The starting design is a 67-residue minibinder that lays its three-stranded sheet against a DUF4440 domain-containing protein from Alteromonadales, with two helices adding contacts alongside. All structures and binding outcomes here are computed, not measured.

Target: MKKWIALLSVLSFTVLAQGSKEDLENQLHAFLTGASVNDAQIHNQFWASDLVYTSSSGTRFGKDVLMQGVNGEGKVDNPAVLYSADDVHIRLLDNIALLDFTLVATDSANANQKSYYLNSGVFVWRDERWQAVNWQATKKALPTKD

Starting design: MRVEDMDEEDYEELVEEMMEELGISEELARRMLRSGEFFIFYDEENGGYLVYFPDILMIFLFPPRRR

Here is the predicted structure of the unmutated complex.
């Protein structure tokens, strides 16, 4: 009896080793803060090797295209835009996470000037981190100003 | 390619395209171009330039002005 109980405990521990919502929230925050600006290591870890990105202009491409812009030369000293996330929703399905959020781009020279982009991403828990395997982002429709 | 290698007509068209595609002001678009928060490469499949803003996760196609 006691030997079989120990076996079950090992199996339960293995199931609990999957990624969490908090892990993904932390990865997203690190990606969007100044640590991610032109940081090739953060971008390389965020995107999965099998990524499919669908652009709002009707093109599709993979991680190699996204990495071309992030060359590891260092961070931008005075970024024109500051990034944050609003309305973060994460749904877990085993080792898959579905992320929806609003990317907020704030003009660094005028904090009341903000732009919004609706983002959807699918992540897989792989190599002890969440890696994005599917992504789409579009400009948010502006509310009527009147 | 780099923004400093663009002729003046292409640069001004890029600013206008950024305003339309990203929904931003002219002043912000110009500051983003000066800060180097993007890159451009030619895409033969689409017959134009892809302009990639990695931190906002937005890419758009920029048609070349030349034949």
């Amino acid at each position: 009896m006691k030997k079989w109980i120990a076996l079950l405990s090992v199996l339960s521990f293995t199931v609990l080793a999957q990624g969490s919502k908090e892990d993904l929230e932390n990865q997203l925050h690190a990606f969007l803060t100044g640590a991610s600006v032109n940081d090739a290591q953060i971008h390389n870890q965020f995107w999965a090797s099998d990524l499919v990105y669908t652009s709002s202009s009707g093109t599709r491409f993979g991680k190699d295209v996204l990495m071309q812009g992030v060359n590891g030369e260092g961070k931008v000293d005075n970024p024109a835009v500051l990034y944050s996330a609003d309305d973060v929703h994460i749904r877990l399905l085993d080792n898959i996470a579905l992320l929806d959020f609003t990317l907020v781009a704030t003009d660094s020279a005028n904090a009341n000037q903000k732009s919004y982009y609706l983002n959807s991403g699918v992540f897989v828990w792989r190599d002890e981190r969440w890696q994005a395997v599917n992504w789409q982002a579009t400009k948010k429709a502006l509310p009527t100003k009147d | 390619m780099r923004v400093e290698d663009m002729d003046e007509e292409d640069y001004e068209e890029l600013v206008e395209e950024m305003m339309e595609e990203l929904g931003i002001s002219e002043e912000l678009a110009r500051r983003m171009l000066r800060s180097g928060e993007f890159f451009i490469f030619y895409d033969e499949e689409n017959g134009g330039y892809l302009v990639y803003f990695p931190d906002i996760l937005m890419i758009f196609l920029f048609p070349p002005r030349r034949r």

On the binder's third strand, I56, L57, M58 and I59 meet a largely aromatic target surface that includes F31, Y53, F61, Y83 and Y117. Its other strands rest on the target helix bearing V65, L66 and G69. Binder helix 1 makes backbone hydrogen bonds to target Y117 and K139, while helix 2 covers A80, V81 and D107. Each variant alters the best binder so far, called the parent.

The first variant is G23A+I59T+L61V. Strand residue I59 rests on target Y53 and F61, while G23 and L61 only graze the target. Predicted binding is reduced. No reliable pose emerges, so the cost of putting polar threonine against aromatic rings remains a guess.

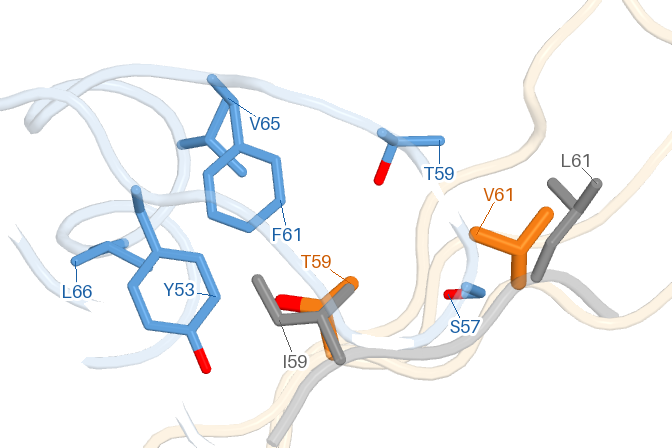
I59T+L61V overlaid on the parent's pose near target Y53 and F61, with old side chains gray, new ones orange and target residues blue. Each close-up shows one of several predicted models, with close polar atoms joined by dashes; the discussion ignores those that don't recur across predictions.

In S35N+P54N+D55S, helix residue S35 skims target V76 and A80, loop residue P54 skims H43, and D55 lies against Y83. This is a far better predicted binder and becomes the parent. Binder N35 hydrogen-bonds to the target backbone at N78, and N54 does so at S36 and N38. Amides suit exposed backbone, and removing a charge beside Y83 may also help, but the contributions cannot be separated.

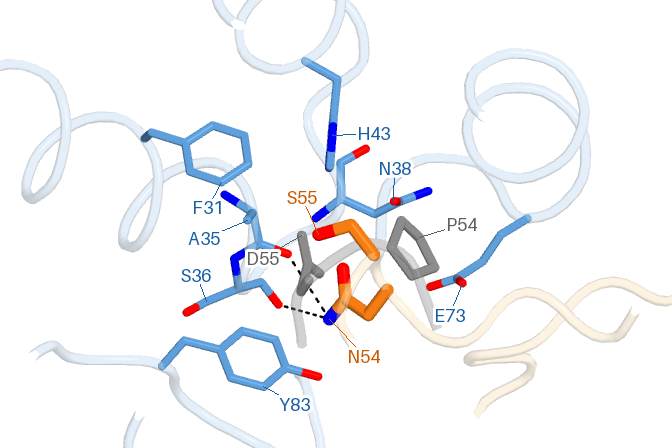
P54N+D55S beside target S36, N38, H43 and Y83.

G36A+Y42F+F60P changes a loop glycine near target E73, a strand tyrosine without lasting contacts, and a phenylalanine resting on target T59. It ranks far worse and cannot be placed reliably. Proline lacks a backbone NH and may disrupt strand 3.

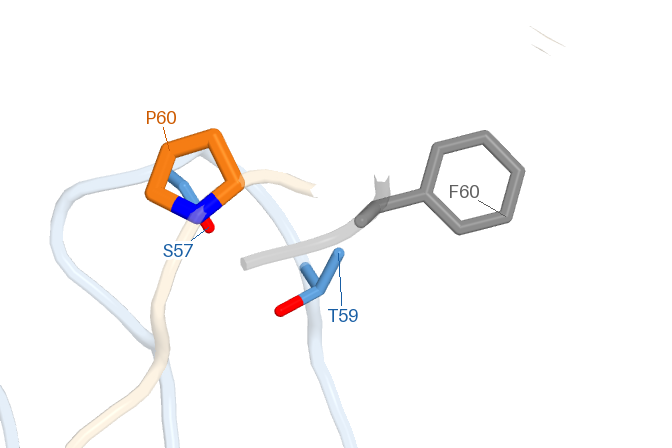
F60P overlaid on the parent's pose near target S57 and T59.

In E20Y+F38L+F41L, the E20 backbone bonds to target K139, F38 brushes E73, and F41 covers V65, Q68 and G69. The variant is a poorer predicted binder. The backbone bond survives, but L41 reaches only Q68, suggesting that leucine covers this helix less well than a flat ring.

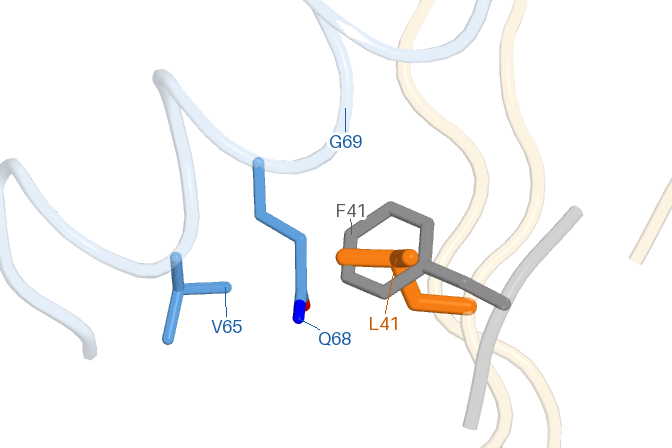
F41L against target V65, Q68 and G69.

E21W+G23T+N54L alters E21, at the interface's edge; G23, backbone-bonded to target S115; and N54, bonded to target S36 and N38. It ranks worse. W21 gains contact with target S57, but L54 merely leans on N38, and its inability to form side-chain hydrogen bonds probably matters.

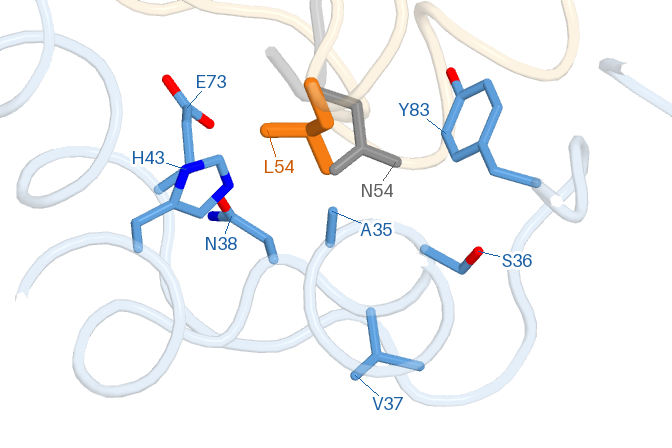
N54L near target S36, N38 and Y83.

In E37R+F41M+Y52W, loop residue E37 sits on target V76, P79 and A80, F41 covers the target helix, and Y52 hydrogen-bonds to target N38 and H43. Predicted binding is greatly reduced. R37 shifts to E73, M41 hardly reaches Q68, and W52 retains only G69, so the damage appears widely spread.

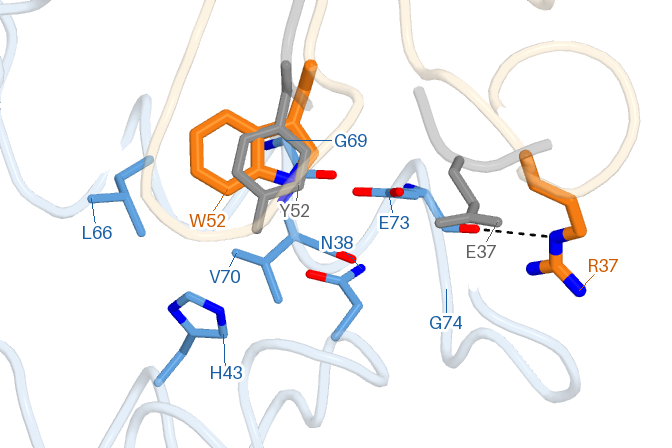
Y52W+E37R near target N38, G69 and E73.

Y52F+N54T+M58R replaces both residues that bond to target N38, plus the strand 3 methionine on target F61. This is a far poorer predicted binder. F52 meets target L66, T54 bonds to Y83, and R58 bonds to S56. These contacts apparently cannot replace the asparagine's network and the methionine's packing.

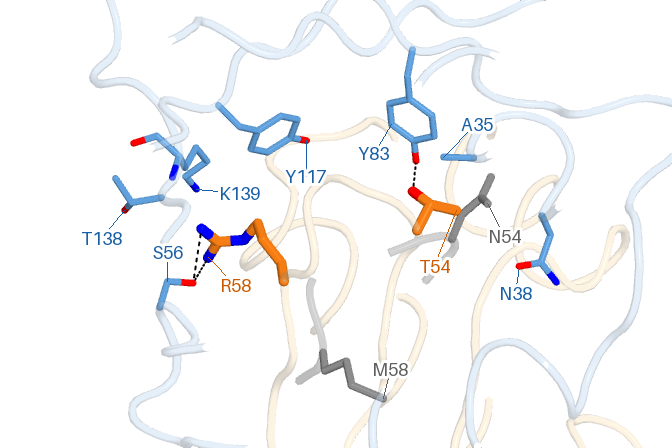
N54T+M58R with target N38, S56 and Y83.

In F38A+Y52F+S55G, loop residues F38 and S55 touch the target lightly, while Y52 bonds to target N38 and H43. The combination is predicted to boost binding greatly and becomes the parent. Without its hydroxyl, F52 settles on a nonpolar target patch of F61, V65, L66 and G69, and binder R2 gains bonds to the backbone of G72 and E73. Glycine may ease the turn beside N54. Y52F also appeared in the previous variant, so its partners evidently matter.

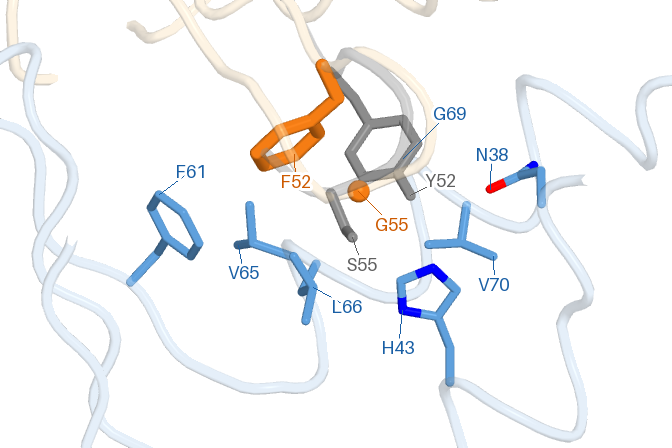
Y52F+S55G among target H43, F61, V65 and L66.

A38M+L50F+L57V changes A38, near target E73, and two strand leucines: L50 on target F61, and L57 on Y83 and Y117. It ranks far worse. Although F50 adds target T59 and V65, V57 scarcely reaches Y83. Valine may be too short to span the tyrosines.

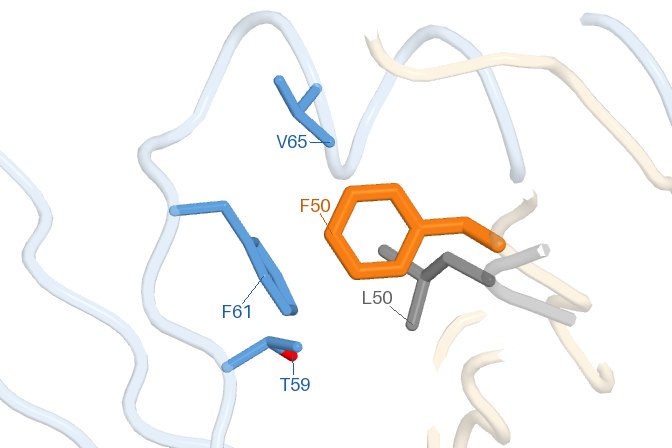
L50F beside target T59, F61 and V65.

In R2V+R31Y+F41I, R2 bonds to the target backbone, R31 forms a salt bridge with target D107, and F41 covers Q68 and G69. Predicted binding falls sharply. V2 loses steady contact, Y31 rests on A80, and I41 keeps only Q68. Losing both arginines' polar interactions is a plausible cause.

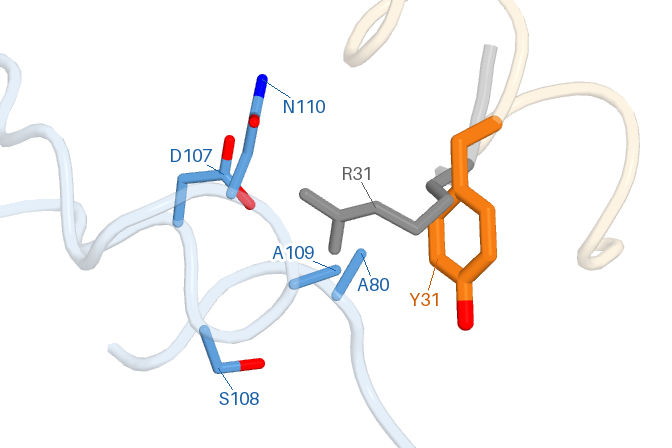
R31Y near target A80 and D107.

E37Q+A38M+L57Q alters E37 on the target's V76–A80 loop, its lightly engaged neighbor A38, and L57 on the target tyrosines. The result is a poorer predicted binder. Q37 preserves its contacts, and Q57 hydrogen-bonds to Y83 and Y117. Those bonds may not repay the cost of taking an amide out of water.

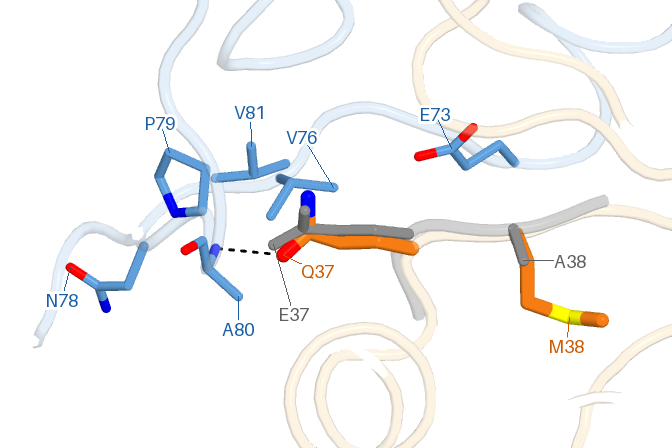
E37Q+A38M near target E73, V76, P79 and A80.

In L50M+F53Y+N54S, L50 touches target F61, F53 skims E73 and Y83, and N54 bonds to the target backbone at A35 and S36. Predicted binding is much reduced. M50 keeps F61, but S54 bonds only to E73, perhaps because serine lacks asparagine's reach.

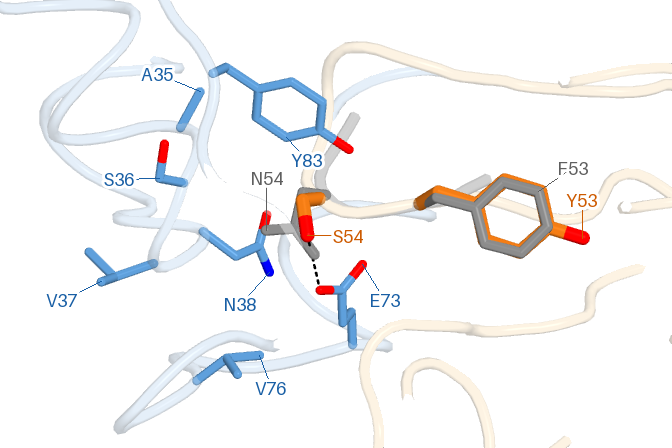
N54S+F53Y near target A35, S36, E73 and Y83.

I24T+A38Q+L57H changes two loop residues with glancing contacts, along with L57 on target Y83 and Y117. It ranks far worse. H57 still meets both rings, but binder R2 loses its bonds and E27 approaches the like-charged target D107. Histidine's polarity may add to these costs.

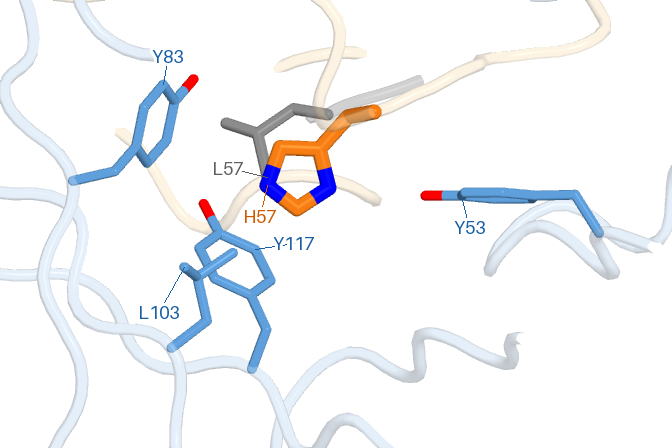
L57H among target Y83, L103 and Y117.

In I24L+L28Y+M58A, I24 brushes target S115 and Y117, helix residue L28 covers A80, V81 and D107, and M58 lies on Y53 and F61. The set is predicted to diminish binding greatly. Y28 gains a bond to the D107 backbone but leaves A80, and A58 loses Y53. Thinner nonpolar packing may be responsible.

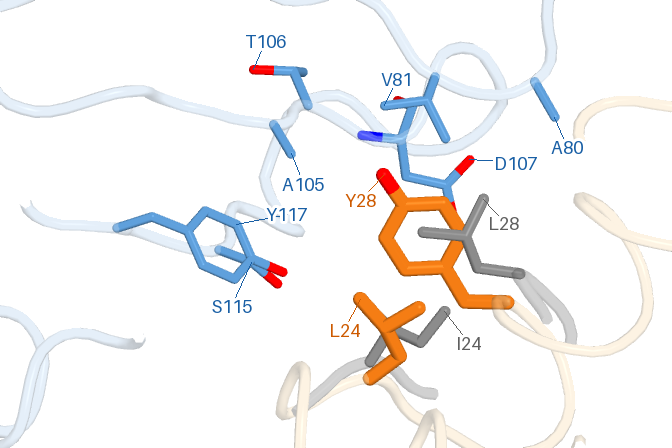
L28Y+I24L near target V81, D107 and S115.

L28N+F39I+N54D replaces that same helix leucine, the strand 1 ring on target G69, G72 and E73, and the backbone-binding asparagine. This is a much poorer predicted binder. N28 bonds to target D107, I39 touches G69 and V70, and D54 loses the asparagine's bonds. Aspartate cannot donate hydrogen bonds to backbone carbonyls, which likely contributes.

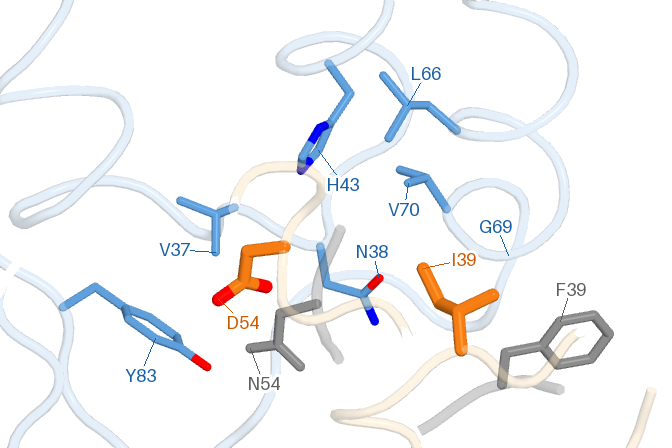
N54D+F39I near target V37, G69, V70 and Y83.

E20Y+E21L+L57F changes two helix 1 glutamates beside target K139, and L57 on the target tyrosines. Predicted binding is reduced. Y20 keeps its backbone bond, and F57 reaches target L103 while binder I56 loses it. The larger ring may simply displace its neighbor.

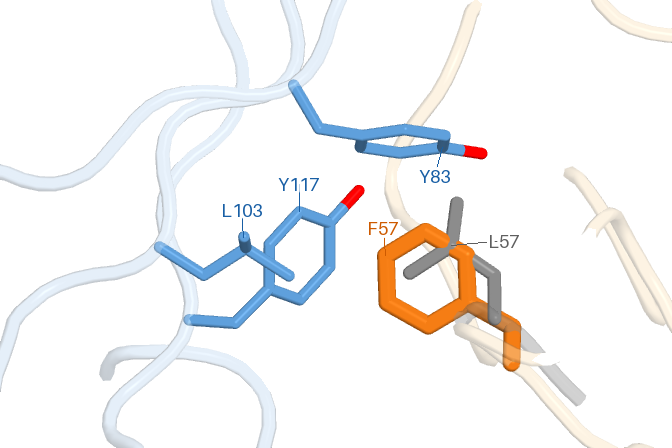
L57F against target Y83, L103 and Y117.

N35S+N54P+M58L returns both backbone-binding asparagines to their starting identities and replaces the methionine on target Y53 and F61. It ranks far worse. The asparagines' bonds vanish, and L58 only grazes target S56. Both polar anchoring and methionine's flexible reach seem to count.

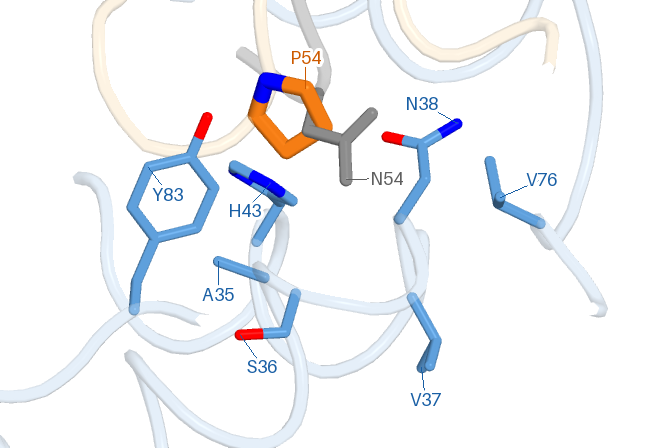
N54P near target A35, S36 and N38.

In N35Y+F41Y+N54P, the same asparagines change along with F41, which lies on target Q68 and G69. Predicted binding drops steeply. Neither tyrosine makes more than glancing contact, and P54 rests on target V70. Lost hydrogen bonds are again a likely cause.

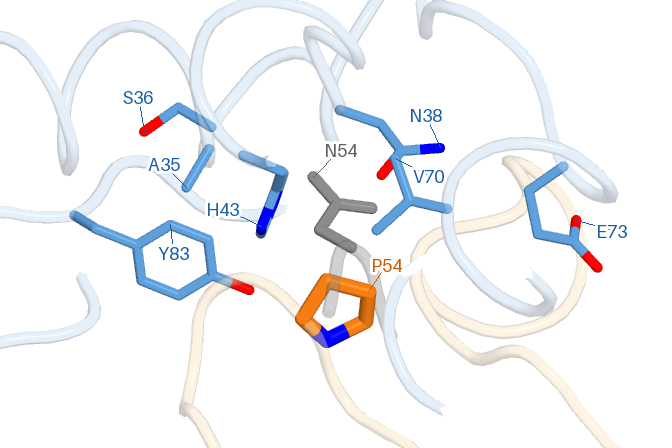
N54P with target S36, N38 and V70.

I56M+L57I+M58R rewrites strand 3, where I56 nestles among target F31, A35, H43, Y83 and L103, L57 spans Y83 and Y117, and M58 covers Y53 and F61. It is a far poorer predicted binder. M56 loses A35 and H43, I57 keeps only Y83, and R58 turns to target S56 and Y117. The original shapes probably fit this aromatic surface more closely.

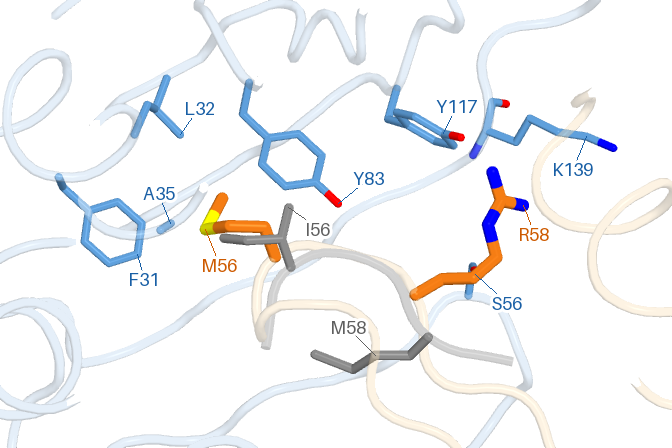
I56M+M58R near target F31, S56, Y83 and Y117.

The best design overall carries S35N+F38A+Y52F+P54N+D55G. It ranks far better than the start, and its interface is predicted with confidence.

Final design: MRVEDMDEEDYEELVEEMMEELGISEELARRMLRNGEAFIFYDEENGGYLVFFNGILMIFLFPPRRR

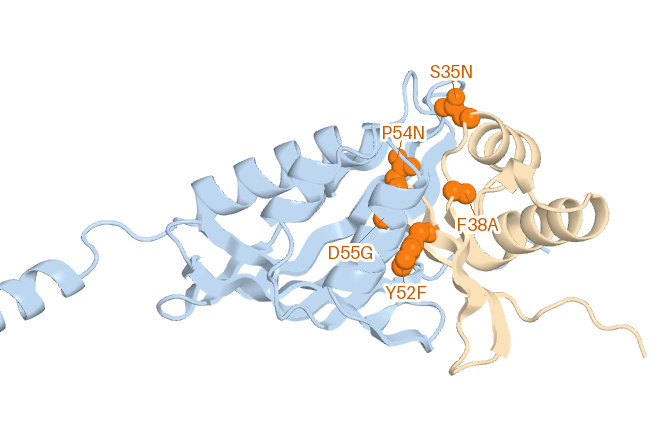
The final complex, with the target pale blue, the binder pale orange and side chains that differ from the start as orange spheres.

Against this target, the predictions favor a nonpolar core bordered by hydrogen bonds to the target backbone. Because substitutions came in groups, the preferences at single positions are inferences. In the core, binder I56, L57 and M58 suit the aromatic surface, while phenylalanines at 39, 41 and 52 cover the target helix around G69.

Around that core, the predictions favor asparagine at binder positions 35 and 54, small loop residues at 38 and 55, R2 reaching the target backbone, and R31 pairing with target D107. Binder L28 and E37 hold the region around target A80. The changes to avoid are proline in strand 3, shorter, bulkier or polar replacements at 57 and 58, and loss of the amide at 54. An added contact seldom improves predicted binding when established ones are given up along the way.